# Fitting a minibinder to a DUF4174 protein

How do you cover a tryptophan and a pair of methionines when charged side chains lie all around them? Nonpolar surfaces favor burial, while charges need water or a partner. This is the problem posed by a site on the DUF4174 domain-containing protein of Algibacter mikhailovii.

Target: MFIKVNGQHLDNYKWKNRILIVKTLNENSPKYKAQLKEFKNAFSELKERKLILFLIVGDKYQKIDGDALEINTTWKSLEDKHKNISDDSDDFEVVLIGLDGGIKLKKQDVLTTKELYNVIDRMPMRLNELKHKK

Starting binder, 80 residues with three helices: MSPELAARARQDADDAKAAVANLEETLRASRGVSEASLRDLRRQISLLRSIHRKLTSGSERDARRGIRAFDDFAFIYGDH

Modelled complex:
């Protein structure tokens, strides 16, 4: 089952973008802050890999699709039936969704950019892209 | 054609179209690549276009064949 954001299926991104979801219960989580630090100067590398970043903090989310990690004060609410009624079993979670819409990595610790690139750069479509760039 | 088969064919057709657009972007961005590499990329695009035609033909036989062909494509080129 694909992950929903605000009642939408992420199927609209299949074969267009890879998706990285960073979820935390609150913005002060040390793992969340460390995760944002990992991406601070990495956005050109993330965009090269066609990766879209979603941040979920509590019952709010934000899509980050610019040229840099620019977190603003404007957040979108998750649907009312998704507000913290369900038990989020972990304080921090990172999920990587591949071009085919499948979950490729899911962990409750900081995902380094090195680990992220190692996973993506072994994927067949990524290898195809690299083969045809030079 | 059953509603389930028709729904699957529509979804795979959307996916195949997205994959074509993705590979066309790669083709436009190609720099310093051999003619053989460019021919291979164009072959992949042509294959996906053929798959899309089967998925959208309205024929149950073509829908099933298109679904199988796209599954084969995704097995080779999908993220895994």
């Amino acid at each position: 089952m694909f992950i929903k954001v605000n009642g939408q299926h992420l199927d609209n991104y299949k074969w267009k973008n890879r998706i990285l979801i960073v979820k935390t219960l609150n913005e002060n989580s040390p793992k969340y802050k460390a995760q944002l630090k990992e991406f601070k100067n990495a956005f050109s590398e993330l965009k090269e890999r066609k990766l879209i970043l979603f941040l979920i903090v509590g019952d709010k989310y934000q899509k980050i699709d610019g040229d840099a990690l620019e977190i603003n004060t404007t957040w979108k609410s998750l649907e009312d039936k998704h507000k913290n009624i369900s038990d989020d079993s972990d304080d921090f979670e990172v999920v990587l969704i591949g071009l085919d819409g499948g979950i490729k990595l899911k962990k409750q610790d900081v995902l380094t950019t090195k680990e992220l690139y190692n996973v993506i750069d072994r994927m067949p479509m990524r290898l195809n892209e690299l083969k045809h760039k030079k | 054609m059953s509603p389930e088969l028709a729904a699957r064919a529509r979804q795979d057709a959307d996916d195949a179209k997205a994959a074509v657009a993705n590979l066309e972007e790669t083709l436009r961005a190609s720099r310093g690549v051999s003619e053989a590499s460019l021919r291979d990329l164009r072959r992949q695009i042509s294959l996906l276009r053929s798959i899309h035609r089967k998925l959208t033909s309205g024929s149950e036989r073509d829908a099933r064949r298109g679904i199988r062909a796209f599954d084969d494509f995704a097995f080779i080129y999908g993220d895994h």

Every structure here, and every gain, loss or tie, is computed rather than measured. Each design mutates the running best, initially the starting binder. Mutated residues always belong to the binder, and the partners they touch belong to the target.

## The binder's tail and the helix faces

Problem: Ala19 rests on target Trp15, Val33 on His132 and His80 on Pro124. Does A19L+V33G+H80S leave predicted binding better or worse?

Solution: Neither; it looks about equal, so the starting binder stays. Leu19 keeps the tryptophan contact, Gly33 lets go and Ser80 only grazes the target. New hydrogen bonds elsewhere may offset lost packing by binder Phe73.

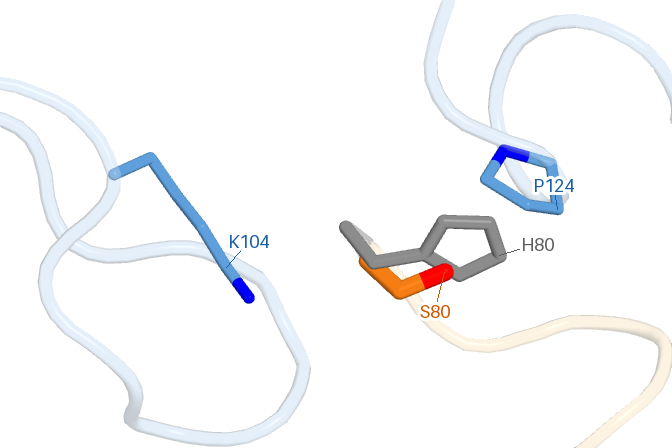
H80S beside target Lys104 and Pro124, with the old side chain gray, the new one orange and target residues blue. In every panel, a dashed line is a polar contact in that particular model; a bond that most other predictions lack is treated as absent in the text.

Problem: Leu23 lies against target Met125, the Ser37 backbone hydrogen-bonds to His132, and Gln44 bonds to Asn128. Would I regret ordering L23Y+S37D+Q44F?

Solution: Probably; predicted binding is far worse. No reliable bound arrangement emerges. The new aromatic rings may crowd the target helix, but no single mutation can be blamed.

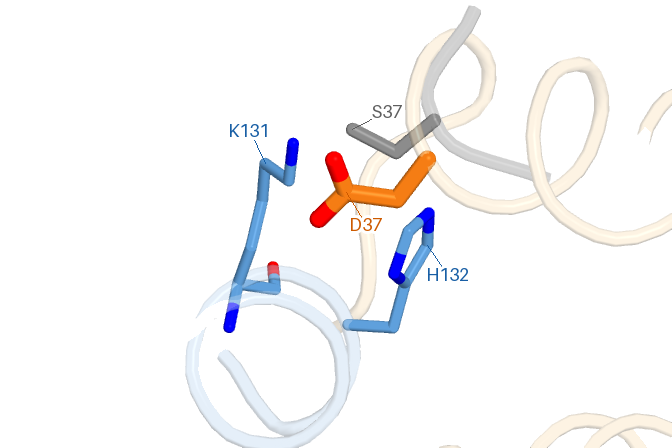
S37D overlaid on the earlier pose, near target Lys131 and His132.

Problem: Gln11 brushes target Lys14, and Leu41 touches His132. Asp79 forms a salt bridge with Arg18, hydrogen-bonds with Leu99 and Lys104, and nestles against Gly98 and Met123. Does Q11R+L41I+D79E tighten or loosen the modelled complex?

Solution: It loosens it. Arg11 finds no steady partner, while Ile41 and Glu79 preserve the old contacts. Binder Ala18, Ser37 and Phe73 lose contacts, perhaps because the longer glutamate shifts how the binder sits.

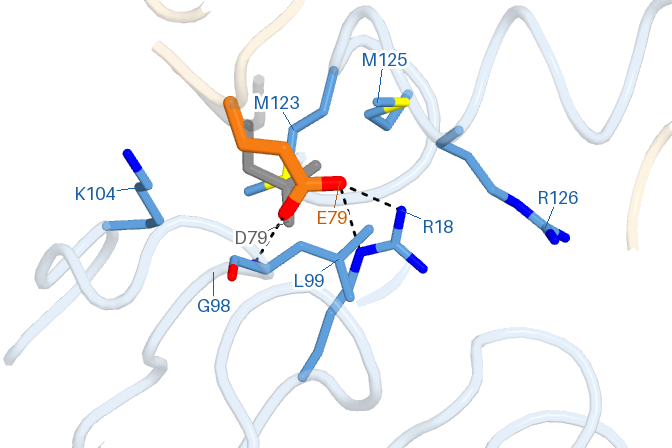
D79E among target Arg18, Leu99, Lys104 and Met123.

Problem: Ala18 touches target Lys16, and Asp79 pairs with Arg18. Tell me whether A18V+D79F binds better or worse than the running best.

Solution: Far worse, by prediction, with no dependable placement on the target. Phenylalanine cannot replace the salt bridge, a plausible cause, though the bulkier Val18 may contribute.

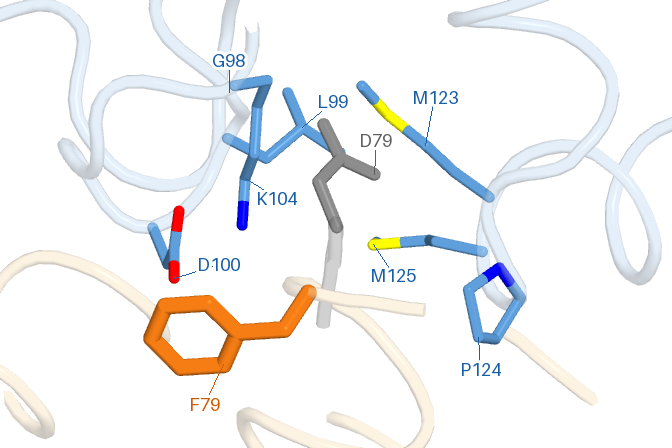
D79F near target Leu99, Lys104 and Met123.

Problem: Gly32 skims target Lys134, Asp79 pairs with Arg18, and His80 leans on Pro124. Is G32E+D79M+H80M an order I'd regret?

Solution: Probably; expected binding falls sharply. The bound geometry is uncertain, but the tail again lacks its carboxylate, suggesting that nonpolar bulk is a poor substitute.

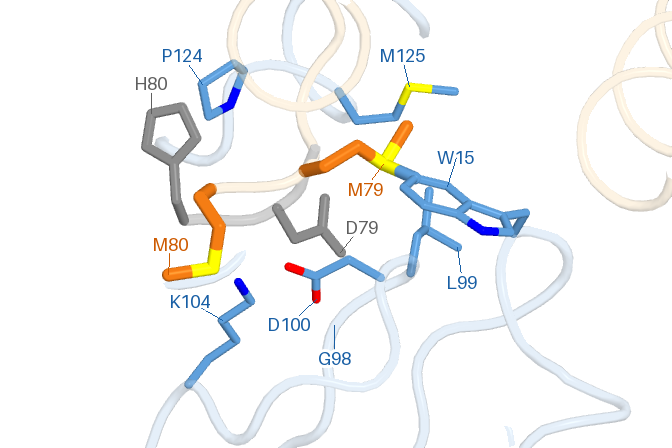
D79M+H80M near target Leu99, Lys104 and Pro124.

Problem: Ala19 sits on target Trp15, Thr26 lightly touches Lys50, Glu129 and His132, and Gln44 bonds to Asn128. In the model, does A19M+T26N+Q44N tighten or loosen the complex?

Solution: It loosens it greatly, leaving no trustworthy contacts to inspect. The shorter Asn44 might miss its partner. Size alone at position 19 is a weak explanation, since an earlier design tolerates leucine there.

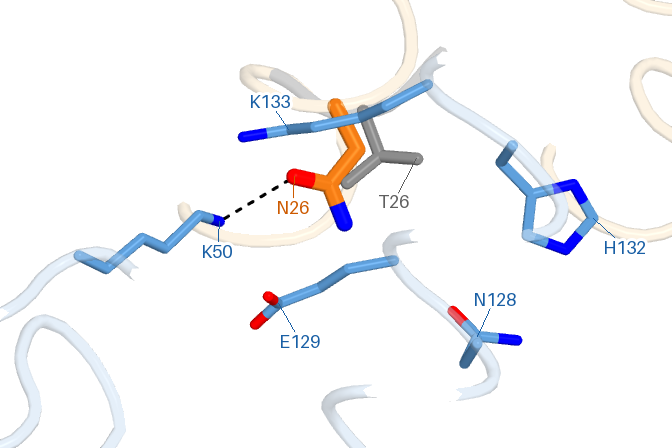
T26N near target Lys50, Asn128, Glu129 and His132.

## Target Trp15 and its surroundings

Problem: The Ser37 backbone bonds to target His132, and Phe70 lies against Trp15. Is predicted binding better or worse with S37D+F70M?

Solution: Better, and this becomes the running best. Asp37 settles against Lys131 and Met70 keeps the Trp15 contact, although binder Phe73 and Tyr77 lose interactions with Met125. An acid beside lysine may help, as may a flexible chain against the indole ring. The earlier setback involving S37D now points toward its companion mutations.

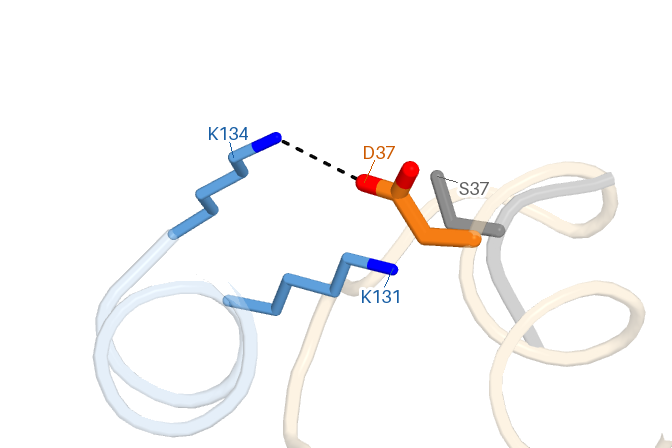
S37D near target Lys131 and Lys134, with the old binder overlaid on the new pose.

Problem: Asp15 touches target Trp15 and forms a salt bridge with Lys14, Ser30 grazes His132, and Ala69 has no steady partner. Would I regret ordering D15H+S30L+A69L?

Solution: Not really; predicted binding is about unchanged, and the running best stays. His15 hydrogen-bonds to target Asp11, Leu30 meets Lys131 and His132, and Leu69 makes no lasting contact. These gains may simply balance the lost salt bridge.

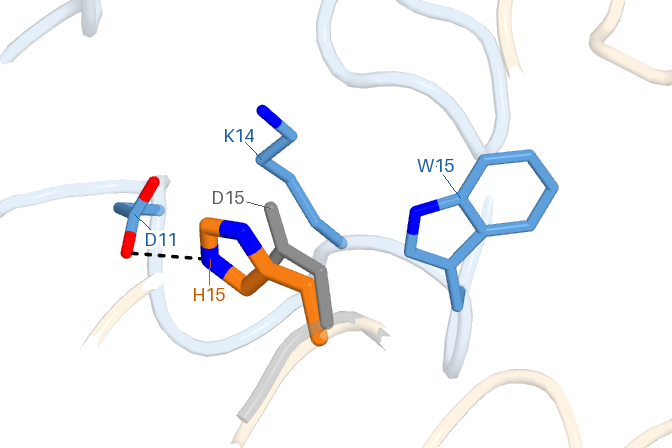
D15H beside target Asp11, Lys14 and Trp15.

Problem: Gln11 brushes target Asp11, while Asn22 touches Met125 and hydrogen-bonds to Lys50 and the Trp15 backbone. Does Q11T+N22D tighten or loosen the computed complex?

Solution: It loosens it severely, and the binder's position becomes uncertain. Aspartate lacks asparagine's hydrogen-bond donor, and partly burying a charge here may be costly even with a lysine nearby.

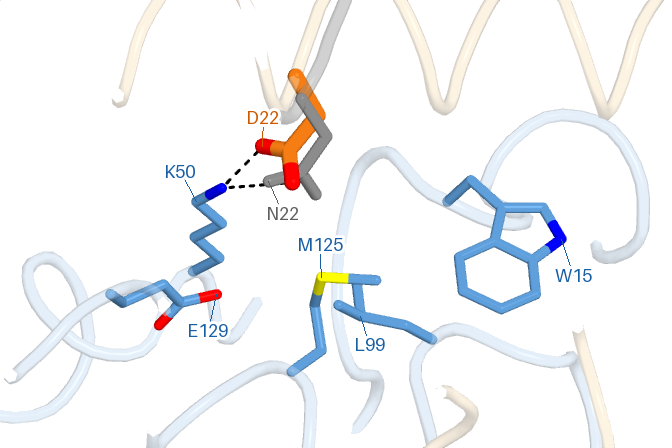
N22D among target Trp15, Lys50, Met125 and Glu129.

Problem: Ala18 contacts target Lys16, while Tyr77 only skims Trp15, Pro124 and Met125. Tell me whether A18V+Y77A leaves binding better or worse.

Solution: Far worse in the prediction, with no convincing complex. Both designs containing Val18 fare badly, so space there may be tight, but neither isolates it. Tyr77 might also support the binder's own structure.

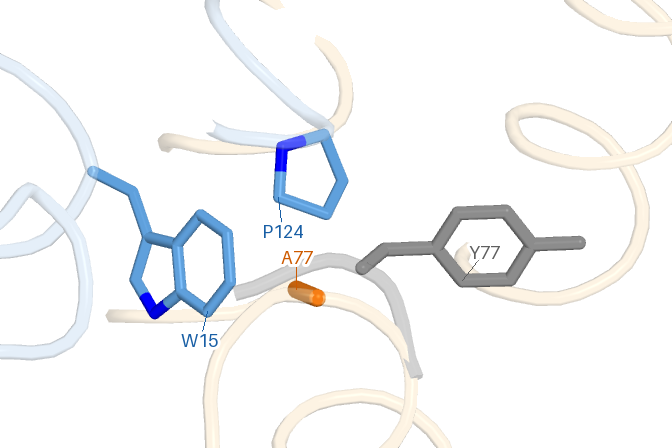
Y77A overlaid on the earlier pose, near target Trp15 and Pro124.

Problem: Met70 and Ala74 both touch target Trp15, and Asp79 pairs with Arg18. Would ordering M70V+A74N+D79L be cause for regret?

Solution: Probably; computed binding drops steeply, and no clear docking remains. Removing the tail's acid while altering the nonpolar cover of Trp15 could disturb two anchors at once.

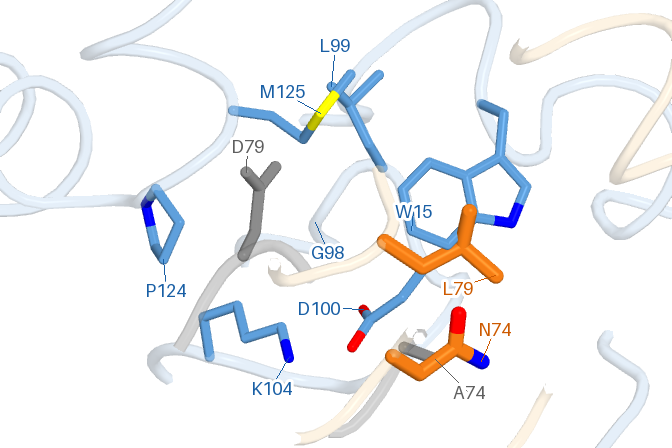
A74N+D79L overlaid on the earlier pose, near target Trp15, Leu99 and Lys104.

## Target Lys50 and the stretch from Met125 to His132

Problem: Asn22 bonds to target Trp15 and Lys50, Ser30 grazes His132, and Lys54 has no steady partner. Does N22L+S30L+K54R tighten or loosen the modelled complex?

Solution: It tightens it, and all three mutations carry forward. Leu22 lies against Lys50 and Leu30 against His132, while Arg54 stays unengaged. Binder Thr26 and Phe73 gain packing, though Gln44 loses its hydrogen bond. Nonpolar contact, including with lysine's hydrocarbon stem, plausibly outweighs the lost polar bonds.

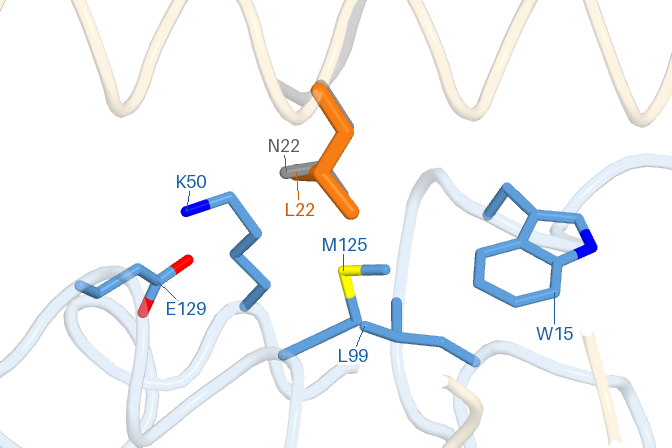
N22L among target Trp15, Lys50 and Met125.

Problem: Leu30 touches target His132, Leu41 touches Asn128, and Phe73 spans Trp15 and Met125. Does L30N+L41H+F73I bind better or worse than the running best?

Solution: Far worse, the prediction says, and it offers no reliable pose. Making two leucines polar and removing an aromatic ring probably erodes packing in several places.

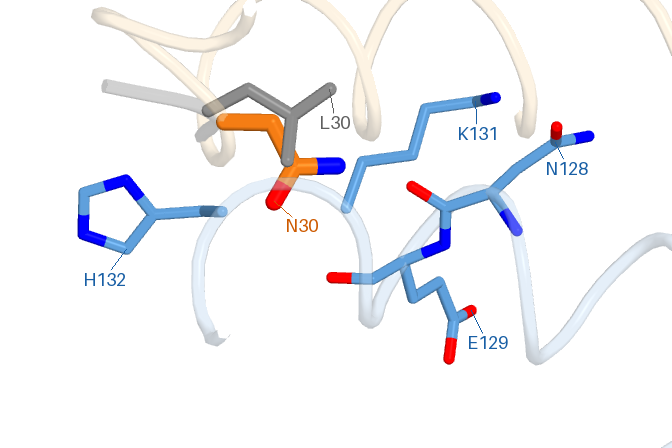
L30N overlaid on the earlier pose, near target Lys131 and His132.

Problem: Leu22 rests on target Lys50, Leu30 rests on His132, and Asp37 forms a salt bridge with Lys131. Would I regret ordering L22N+L30S+D37A?

Solution: Probably; predicted binding gets worse. Asn22 regains its bond to the Trp15 backbone, and Ser30 and the Ala37 backbone bond to His132. Yet the salt bridge and binder Thr26's packing disappear, suggesting that the restored hydrogen bonds are worth less than what they replace.

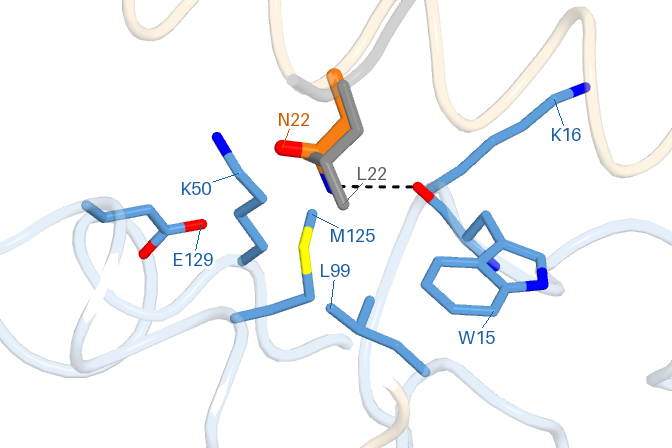
L22N among target Trp15, Lys50 and Met125.

Problem: Asp37 pairs with target Lys131, Asp40 brushes that same lysine, and Tyr77 skims Pro124 and Met125. In the model, does D37T+D40N+Y77N tighten or loosen the complex?

Solution: It loosens it greatly. Thr37 and Asn40 hold no steady contacts, Asn77 remains marginal, and binder Ala18, Thr26 and Phe73 lose some packing. Removing both negative charges beside Lys131 is a likely cause, although losing tyrosine may also matter.

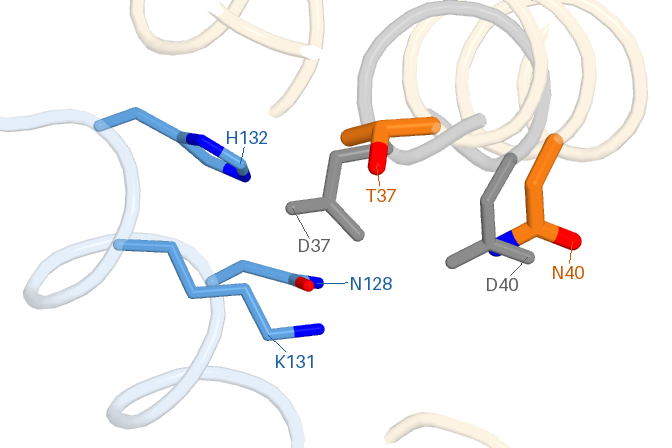
D37T+D40N near target Asn128, Lys131 and His132.

## The binder's first helix and its partners

Problem: Gln11 grazes target Asp11, Ala19 sits on Trp15, and Leu23 meets Met125. Tell me whether Q11V+A19H+L23F makes predicted binding better or worse.

Solution: Far worse, with no credible bound structure. The new rings may fit poorly against Trp15 and Met125. Both aromatic replacements of Leu23 accompany large losses, though always alongside other mutations.

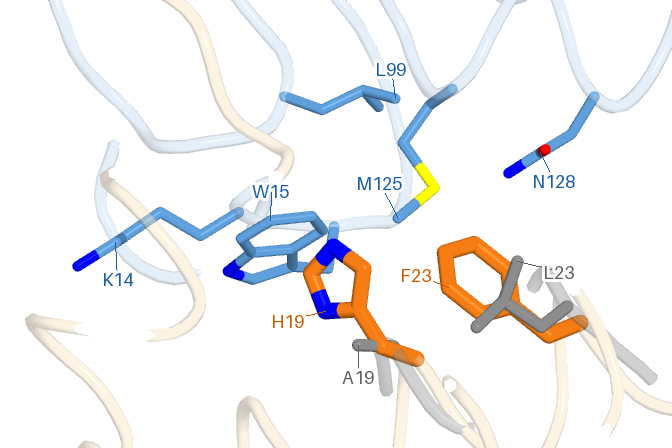
A19H+L23F overlaid on the earlier pose, near target Trp15 and Met125.

Problem: Asp15 pairs with target Lys14 and touches Trp15, Leu41 contacts Asn128, and Leu47 has no steady partner. Is D15H+L41V+L47M something I'd regret ordering?

Solution: No, it improves predicted binding and becomes the running best. His15 lies against Lys14 and Trp15, Val41 touches Asn128 and Lys131, and Met47 stays unengaged. Binder Gln11 and Gln44 gain hydrogen bonds to target Asp11 and Asn128, respectively. Since D15H also appears in a tie, the smaller valine may be helping the helices settle together, but its effect is not isolated.

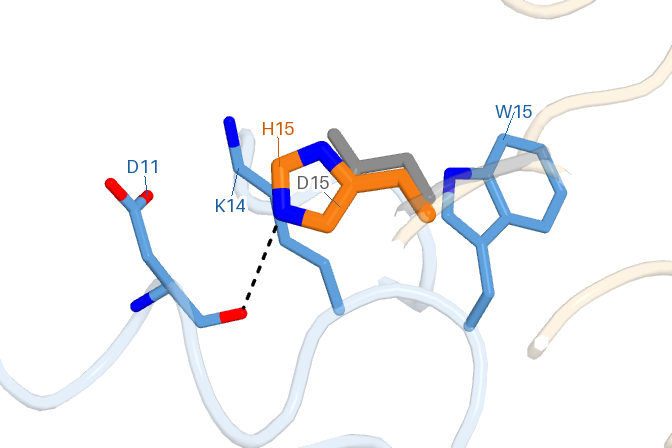
D15H beside target Asp11, Lys14 and Trp15.

Problem: His15 touches target Lys14 and Trp15, while Glu25 and Asp79 form salt bridges with Lys50 and Arg18, respectively. Does H15Q+E25Q+D79N tighten or loosen the computed complex?

Solution: It loosens it. Gln15 keeps its packing and adds a hydrogen bond to Trp15, but Gln25 hardly reaches Lys50, and Asn79 bonds only to Lys104. These amides resemble the acids in shape, so lost charge is the likely reason.

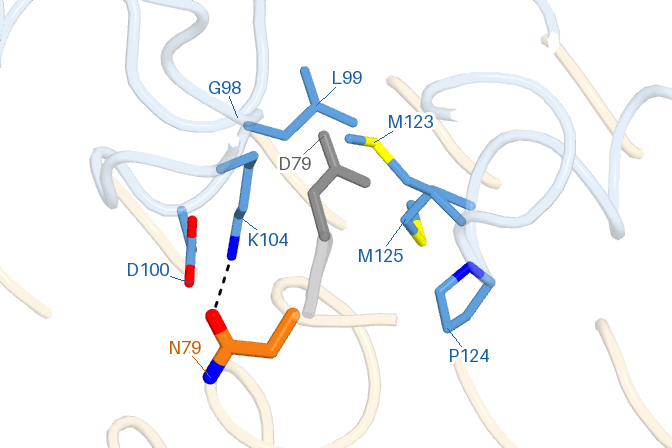
D79N near target Leu99, Lys104 and Met123.

## What the target wants from a binder

The best design carries D15H+N22L+S30L+S37D+L41V+L47M+K54R+F70M. Its predicted binding is far better than the starting binder's, and its interface is modelled with confidence.

Best design: MSPELAARARQDADHAKAAVALLEETLRALRGVSEADLRDVRRQISMLRSIHRRLTSGSERDARRGIRAMDDFAFIYGDH

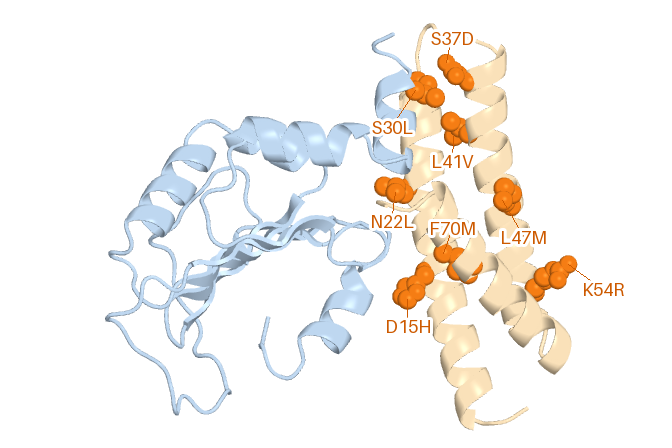
The whole final complex, with the target pale blue, the binder pale orange and side chains that differ from the start as orange spheres.

The predictions favor aspartate at binder position 79, where it engages target Arg18, Leu99 and Lys104. Every design replacing it fares worse, and those with hydrophobic replacements fare far worse. They also favor acids facing the target's lysines: Glu25 at Lys50, and Asp37 and Asp40 at Lys131, with Asp37 also reaching Lys134.

Between these charges, they favor close, mostly nonpolar packing. Binder His15, Ala18, Ala19, Met70, Phe73 and Ala74 surround target Trp15, while binder Leu22, Leu23 and Phe73 cover target Met125. Binder Thr26, Leu30, Val33 and Val41 follow the target from Asn128 to His132, and binder Gln11 and Gln44 add hydrogen bonds.

Because the mutations come in groups, the cautions are inferences. The predictions argue against neutralizing the interface acids, placing an acid at 22, putting rings at 19 or 23, enlarging Ala18, and shrinking Tyr77, however slight its contact with the target appears.